Client: An arginine stands out at this site, a charged side chain beside a phenylalanine on the target's helices. The target is a gluconate 2-dehydrogenase subunit 3 family protein from Cytophagia.

Target sequence: MQRRELLKRLALGAGAVVALPTWANAWSSSKLVSSGVFSSLEQGLLSSIAGTFIPEGKNEPGAIGLEVDKFLDRLFADCYTEEDQQKIKEGMTLLNSTAKTSYKKPFSECTQAQRESLLIGFSEPSTADKEWFYDTLKKETIRGYTTSEYVMVNHYDYVMAPGHYDGCVDVVEA

Starting minibinder: GKRRYFEQRWSAPNVTLEDVKAIYDYWANKLRADGLLRAAEESRDEDGNPVYTITTPDSELILILEDGRLYFIVRFFIDDQ

A model of the two together, with the target as the first chain:
Amino acid sequence: MQRRELLKRLALGAGAVVALPTWANAWSSSKLVSSGVFSSLEQGLLSSIAGTFIPEGKNEPGAIGLEVDKFLDRLFADCYTEEDQQKIKEGMTLLNSTAKTSYKKPFSECTQAQRESLLIGFSEPSTADKEWFYDTLKKETIRGYTTSEYVMVNHYDYVMAPGHYDGCVDVVEA
Amino acid sequence: GKRRYFEQRWSAPNVTLEDVKAIYDYWANKLRADGLLRAAEESRDEDGNPVYTITTPDSELILILEDGRLYFIVRFFIDDQ
């Protein structure tokens, strides 16, 4: 959100802003805050993994076009335990080193077919940690994409506010 | 077992009530067909704004129409890991 837009909202706020939910006002002033959990290299690997599961189409966005990689970064940083975050990091490190061994280039520089083969290698045959990594990344990529797709298909003017809300609130279960 | 959620938010200007109803109906029908629809509710907030809420086993979608602006909120419930 640009400062000009914020000032416009303040100028209109004499009556209209009072009617807005508090969280809606946070959207206009929110900025993506790095979690510090994932390095720039690791963020690039998340992007490449998500883009491998759901590639960009000719006339429709893939996971990268709907910013599912940013969804994954925030979700894992905010809602996954430090132990699971470490498992994700180790899986990405192993995936990238396997890419370098197999294709003499980092995972992100491999072709789509090469990246698919590397990821499939984590699912069959695999250890429990490799299988968990694959299943987790695939599940969360699909979930983030499906939700974003519904929004974007129906309305081109949607602005995604990266809602890093403290959304990991414990709910008492019966 | 504790349930937590992660929230994503979108908004769009120049959205009519018919647009919001179309989005709500689309999601509700798709989720019902997939066997994932737990609840779909139309309501109003204290200011009289239309509110549409769709609940699945692992998420909650909330649409709020206020002064021609749609607020579309998705809560992704996270199970204990």
């Amino acid at each position: 959100m640009q400062r000009r837009e914020l000032l416009k909202r303040l100028a209109l706020g004499a009556g209209a802003v009072v009617a807005l939910p508090t969280w809606a006002n946070a959207w206009s002033s929110s900025k993506l805050v790095s979690s510090g959990v994932f390095s720039s290299l690791e963020q690039g690997l998340l992007s490449s993994i998500a883009g491998t599961f759901i590639p960009e189409g000719k006339n429709e966005p893939g996971a990268i076009g709907l910013e599912v990689d940013k969804f994954l970064d925030r979700l894992f940083a905010d809602c996954y335990t430090e132990e699971d975050q470490q498992k994700i990091k180790e899986g990405m490190t192993l995936l990238n080193s396997t890419a370098k061994t197999s294709y003499k280039k980092p995972f992100s520089e491999c072709t789509q077919a090469q990246r698919e083969s590397l990821l499939i290698g984590f699912s069959e045959p695999s250890t429990a940690d490799k299988e968990w990594f694959y299943d987790t990344l695939k599940k969360e990529t699909i979930r983030g994409y499906t939700t974003s797709e519904y929004v974007m298909v129906n309305h081109y003017d949607y602005v995604m506010a990266p809602g890093h809300y403290d959304g990991c609130v414990d709910v008492v279960e019966a | 077992g504790k349930r937590r959620y992660f929230e994503q938010r979108w908004s769009a200007p120049n959205v009519t009530l018919e647009d919001v109803k179309a989005i709500y109906d689309y999601w509700a029908n798709k989720l019902r067909a997939d066997g994932l629809l737990r609840a779909a509710e139309e309501s109003r907030d204290e200011d009289g704004n239309p509110v549409y809420t769709i609940t699945t086993p692992d998420s909650e979608l909330i649409l709020i129409l206020e002064d021609g602006r749609l607020y579309f909120i998705v809560r992704f419930f996270i199970d204990d890991q």

Consultant: Every structure and outcome here is a computed prediction, untested by experiment.

Client: The first candidate puts glutamine, glutamate, arginine and tyrosine in place of binder Glu7, Arg9, Lys30 and Phe77, respectively. Glu7 grazes the target, Arg9 meets its Trp27 and Ala161, Lys30 has no steady partner, and Phe77's backbone bonds to target Arg143. Does it gain or lose affinity?

Consultant: It gains predicted affinity and becomes the working design. The binder shifts, Tyr77 meets target Val171, and Gln7 and Glu9 form backbone hydrogen bonds with target Asp166, Gly163 and His164. Better strand pairing may explain it, though no swap is isolated.

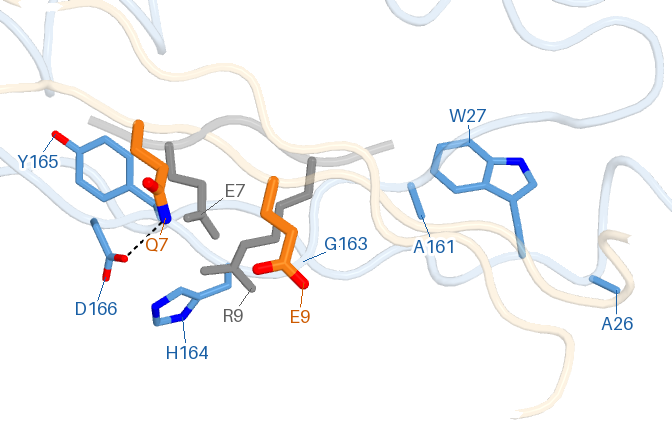
Glutamate in place of Arg9 and glutamine in place of Glu7 near target His164 and Asp166, with old side chains gray, new ones orange and target residues blue. The close-ups each come from a single predicted structure, whose polar contacts are dashed; the description keeps to bonds found in a majority of the models.

Client: Rate arginine in place of Lys2 with isoleucine in place of Phe76 as positive, negative or null. Lys2 touches target Asp170; Phe76, on strand 5, rests against target Phe71 and Arg143.

Consultant: Strongly negative, by prediction. No reliable binding arrangement emerges. Isoleucine's branch near the backbone might fit poorly, but either swap could be responsible.

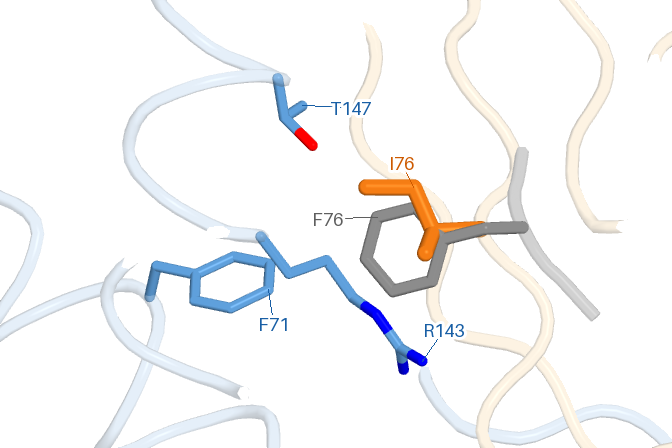
Isoleucine in place of Phe76, overlaid near target Phe71 and Arg143.

Client: Take leucine in place of Gln8, arginine for Asp19, methionine for Phe72 and threonine for Val74. The originals' target partners include Tyr165, Arg3, Tyr150 and Thr147, respectively. Better, worse or tie?

Consultant: Far worse, with no dependable modelled complex. Reversing a salt-bridging charge and disturbing nonpolar packing are both plausible costs.

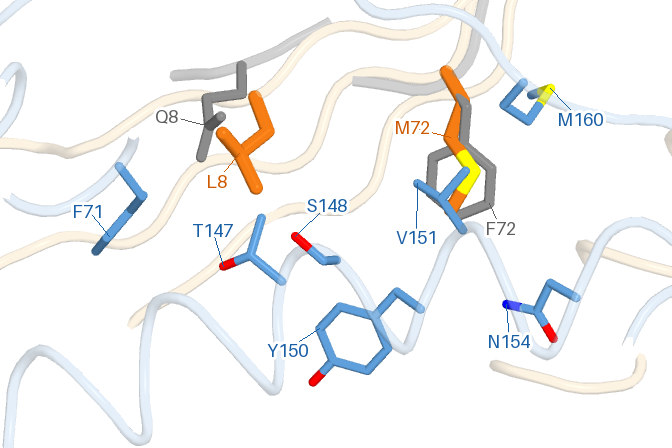
Leucine in place of Gln8 and methionine in place of Phe72, overlaid near target Phe71 and Tyr150.

Client: With leucine in place of Phe76, against target Phe71 and Arg143, and valine in place of Asp80, which lacks steady contacts, is binding stronger or weaker?

Consultant: Much stronger, as predicted here, and both swaps carry forward. Leu76 keeps both partners, Val80 brushes target Cys79 and Thr81, and the backbones of binder Asp58 and Tyr77 gain bonds to Arg143. A smaller side chain may let its neighbors settle around that arginine.

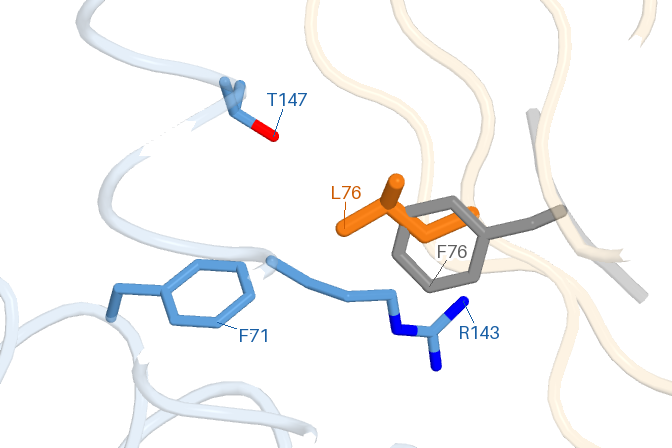
Leucine in place of Phe76 beside target Phe71 and Arg143.

Client: Does serine in place of Gly1, with glycine in place of Ala12, gain or lose affinity? Gly1 has no regular partner; Ala12 touches target Met160.

Consultant: It loses heavily in the predictions, and its placement becomes uncertain. Glycine may loosen the first strand while removing a small contact.

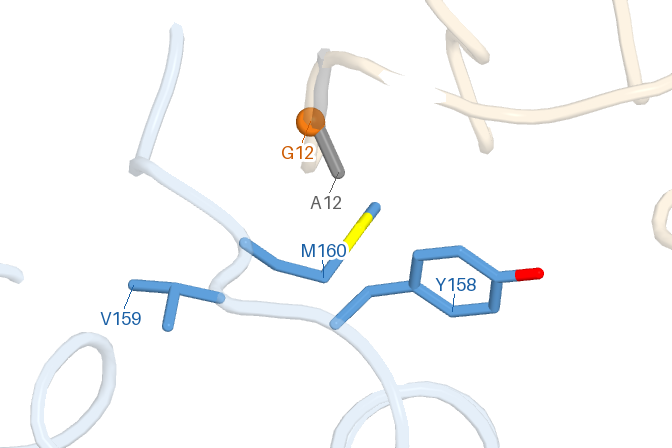
Glycine in place of Ala12, overlaid near target Met160.

Client: How do you rate serine in place of Glu9 with leucine in place of Phe72? Glu9 pairs with target Gly163, and Phe72 lies against target Tyr150 and Asn154.

Consultant: Positive for predicted affinity, so both join the working design. Ser9 pairs with target His164 and hydrogen-bonds to target Asp166, while Leu72 keeps Tyr150. Removing a negative charge near Asp166 plausibly helps, though leucine may contribute.

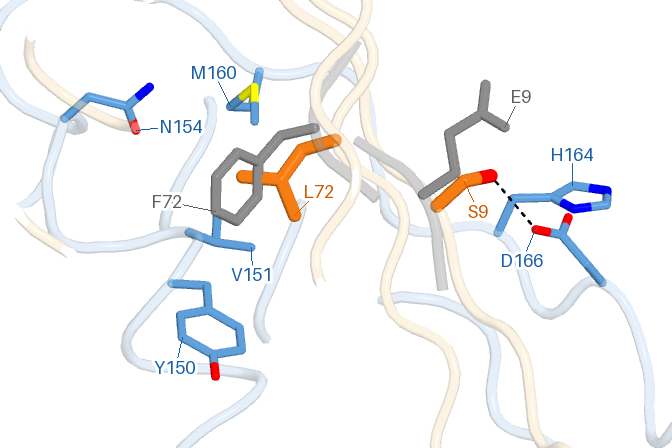
Serine in place of Glu9 and leucine in place of Phe72 near target Asp166 and Tyr150.

Client: Tag this better, worse or tie: methionine in place of Arg3, valine for Tyr5, tyrosine for Phe6 and lysine for Gln8. On the target, the first two touch Val171, Phe6 meets the Phe71 and Leu75 patch, and Gln8 meets Leu32 and Tyr165.

Consultant: Far worse, as modelled. The binder shifts, Val5 keeps backbone pairing without the packing, and Lys8 moves to target Gly163 and His164. Pairing alone seems insufficient.

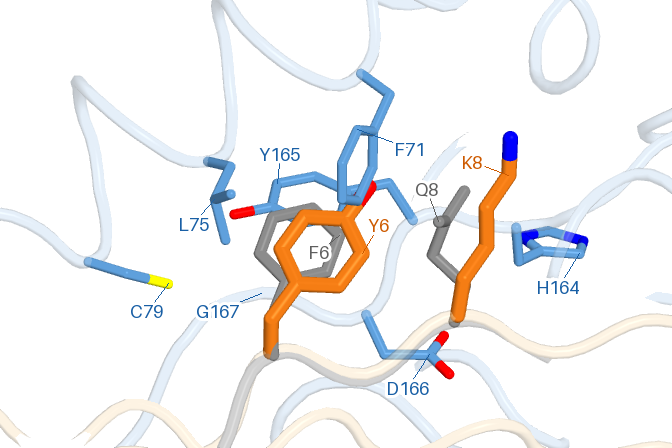
Tyrosine in place of Phe6 and lysine in place of Gln8 near target Phe71 and His164.

Client: Is binding stronger or weaker with tyrosine in place of Arg4 and glycine in place of Ala22? Binder Arg4 bonds to target Cys79's backbone and salt-bridges target Asp170; Ala22 has no lasting contact.

Consultant: Much weaker is the expectation, with no convincing docking. Tyrosine cannot supply the salt bridge, and glycine may destabilize the binder's helix.

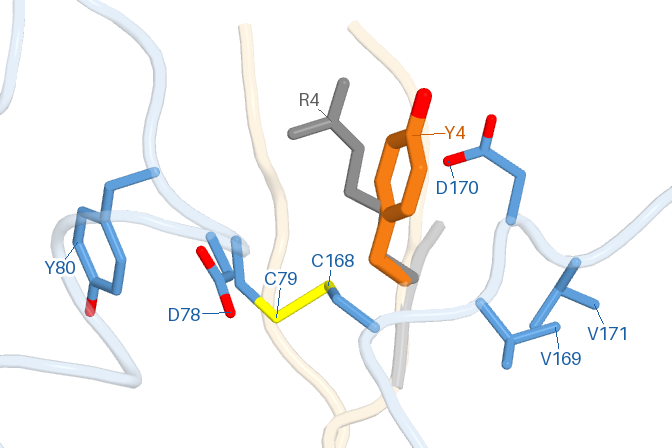
Tyrosine in place of Arg4, overlaid near target Cys79 and Asp170.

Client: Consider histidine in place of Lys2, now without a steady partner, and glutamate in place of Gln7, which bonds to target Asp166 and Gly167. Gain or loss?

Consultant: Neither; predicted affinity is about unchanged, and the working design stays. Glu7 keeps the backbone pairing but brings like charge near Asp166, perhaps offset by His2's new hydrogen bond to target Asp170.

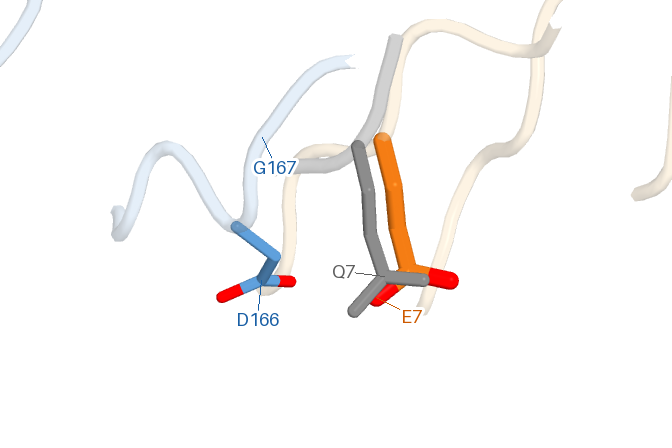
Glutamate in place of Gln7 beside target Asp166 and Gly167.

Client: Rate phenylalanine in place of both Tyr26, which touches target Val153, and Leu76, which touches target Phe71 and Arg143.

Consultant: Strongly negative, the predictions say. Those contacts persist, but the binder shifts, and Phe76 reaches target Thr147 while binder Trp10 loses it. Together with the earlier leucine candidate, this suggests crowding at position 76, although each comparison includes another swap.

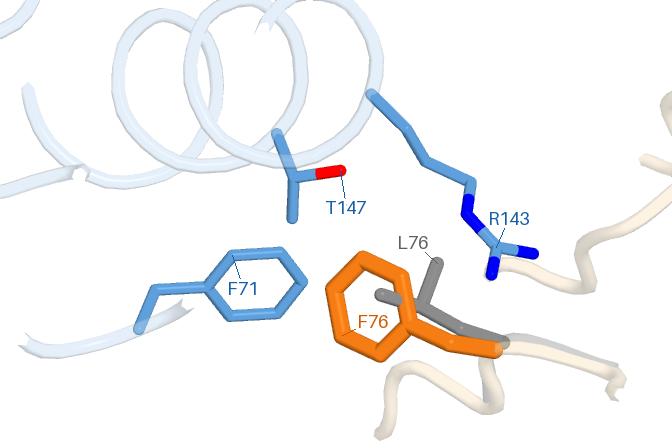
Phenylalanine in place of Leu76 beside target Phe71, Arg143 and Thr147.

Client: Better, worse or tie for methionine in place of both binder Trp27 and Leu61? Both touch target Tyr150, and the tryptophan also covers target Glu149 and Val153.

Consultant: Worse, as computed. Both methionines reach Tyr150, but the binder shifts and Met27 misses the other two. A flexible chain probably covers this helix less well than a broad ring.

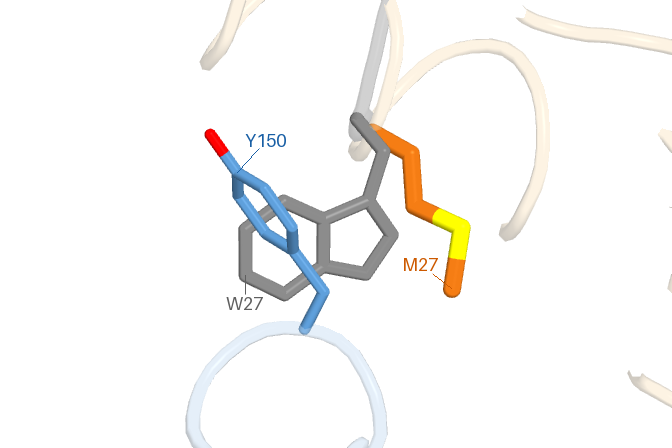
Methionine in place of binder Trp27 beside target Tyr150.

Client: What about threonine in place of Trp10, whose target partners include Thr147, Val151 and Met160, with aspartate in place of Leu76, against target Phe71 and Arg143? Stronger or weaker?

Consultant: Much weaker by prediction, with no trustworthy placement. Both swaps remove nonpolar bulk, which a possible attraction to Arg143 apparently cannot replace.

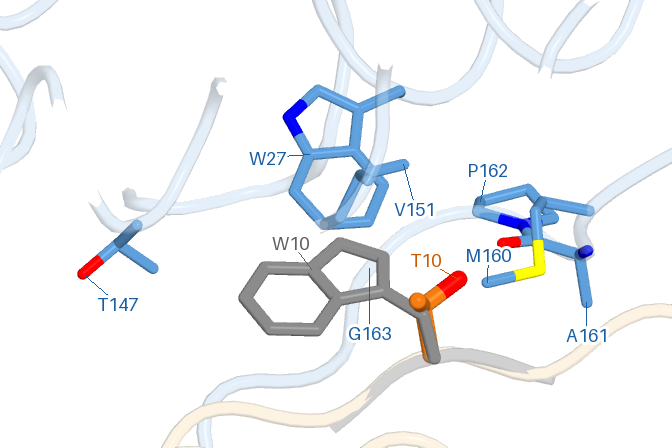
Threonine in place of Trp10, overlaid near target Val151 and Met160.

Client: This candidate has tryptophan in place of Tyr5, leucine for Gln8, aspartate for noncontacting Ala22 and tyrosine for Asp58. On the target, Tyr5 touches Val169 and Val171, Gln8 meets Leu32 and Tyr165, and Asp58 salt-bridges Lys139 and Arg143. Does affinity rise or fall?

Consultant: Predicted affinity falls sharply, leaving the complex unresolved. Losing the binder loop's salt bridges is one possible cause among several.

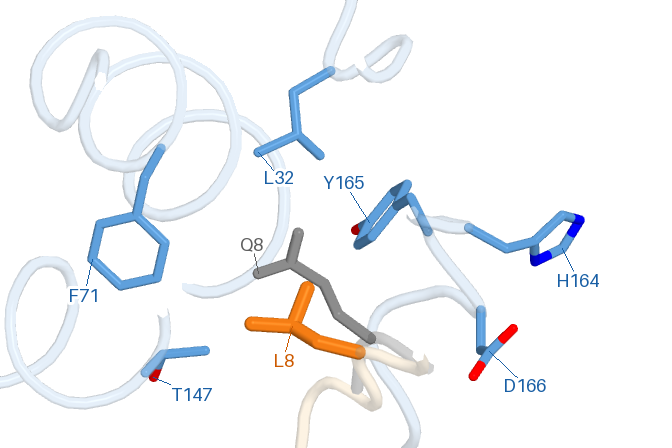
Leucine in place of Gln8, overlaid near target Leu32 and Tyr165.

Client: Positive, negative or null for methionine in place of Ala12 and glutamate in place of Val74? Ala12 touches target Met160; Val74 touches target Thr147 and Tyr150.

Consultant: Very negative, most likely, with no credible fit predicted. Burying a charge could be costly, and methionine may crowd its neighbors.

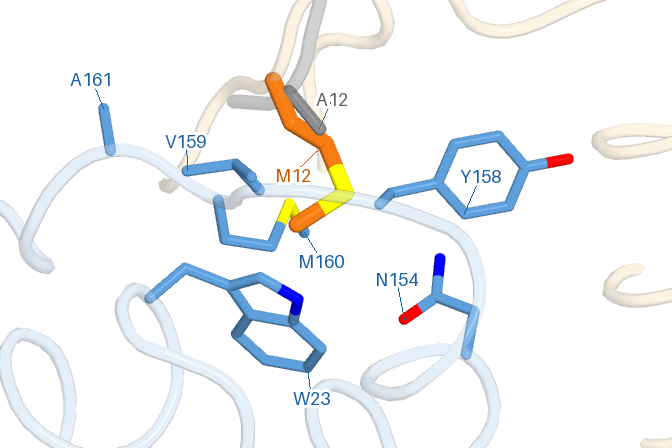
Methionine in place of Ala12, overlaid near target Tyr158 and Met160.

Client: How would you tag glutamine in place of Leu76 with alanine in place of Tyr77? Both originals contact target Arg143; leucine also meets target Phe71, and tyrosine target Val171.

Consultant: Far worse in the predictions, without a settled binding mode. Added polarity and a lost ring probably undermine packing.

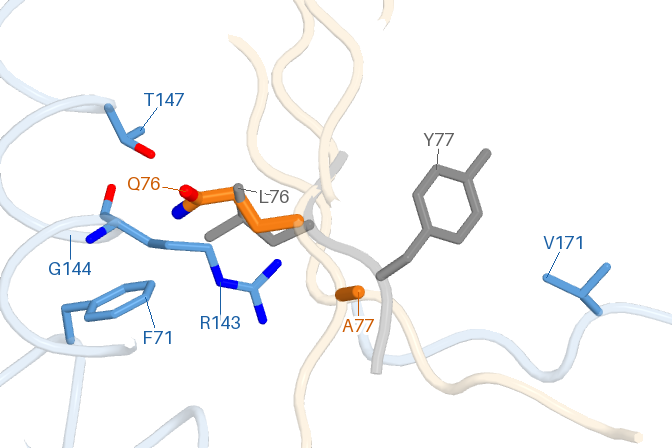
Glutamine in place of Leu76 and alanine in place of Tyr77, overlaid near target Phe71, Arg143 and Val171.

Client: Take asparagine in place of Arg3, tryptophan for Tyr5, methionine for Leu61 and threonine for Val74. The first two lie against target Val171, the others against target Tyr150. Stronger or weaker?

Consultant: Much weaker, as computed. The placement is too uncertain for contacts to explain why.

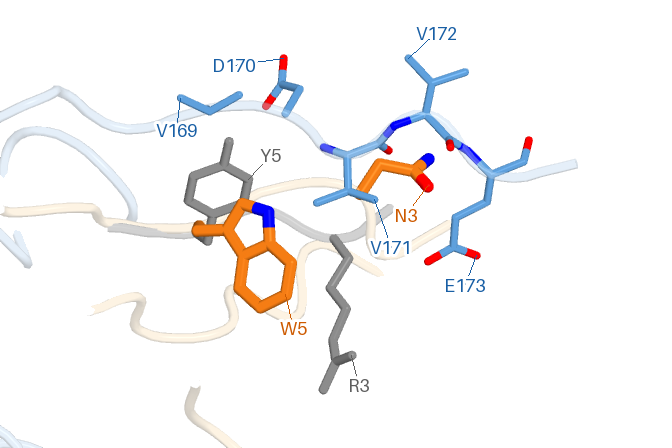
Tryptophan in place of Tyr5 and asparagine in place of Arg3, overlaid near target Val169 and Val171.

Client: Which design comes out best?

Consultant: The working design with Gln7, Ser9, Arg30, Leu72, Leu76, Tyr77 and Val80. It is predicted to bind far better than the start, with a confidently modelled interface.

Its sequence: GKRRYFQQSWSAPNVTLEDVKAIYDYWANRLRADGLLRAAEESRDEDGNPVYTITTPDSELILILEDGRLYLIVRLYIDVQ

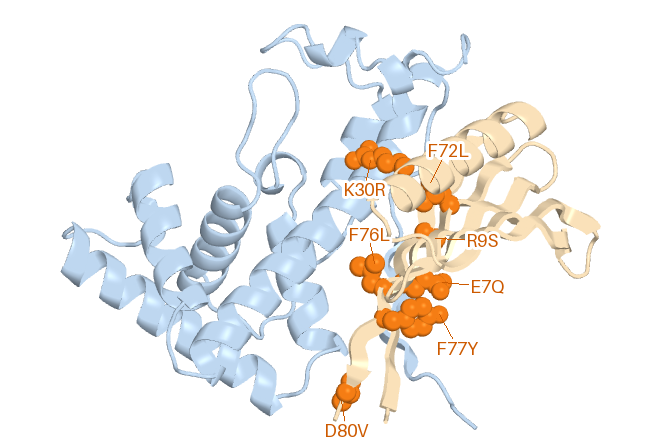
The final complex, with the target pale blue, the binder pale orange and side chains that differ from the start as orange spheres.

Client: What does this target want from a binder?

Consultant: The predictions favor a first strand paired along target Ala161 to Val171, with neutral polar residues at binder positions 7 and 9 near target Asp166, though glutamate at 7 appears tolerable. They favor broad rings at binder Phe6, Trp10 and Trp27, and aliphatic side chains on strand 5: Leu72 and Val74 against target Tyr150, and Leu76 against target Phe71 and Arg143. Binder Arg4, Arg30 and Asp58 supply opposite charges for target Asp170, Glu149 and Arg143, respectively.

Because the swaps come in groups, individual rules remain inferences. Still, the predictions argue against shrinking the tryptophans, removing salt bridges, introducing glycine into the helix or first strand, and putting polar residues at 74 or 76. At 76, they favor leucine over both phenylalanine and isoleucine.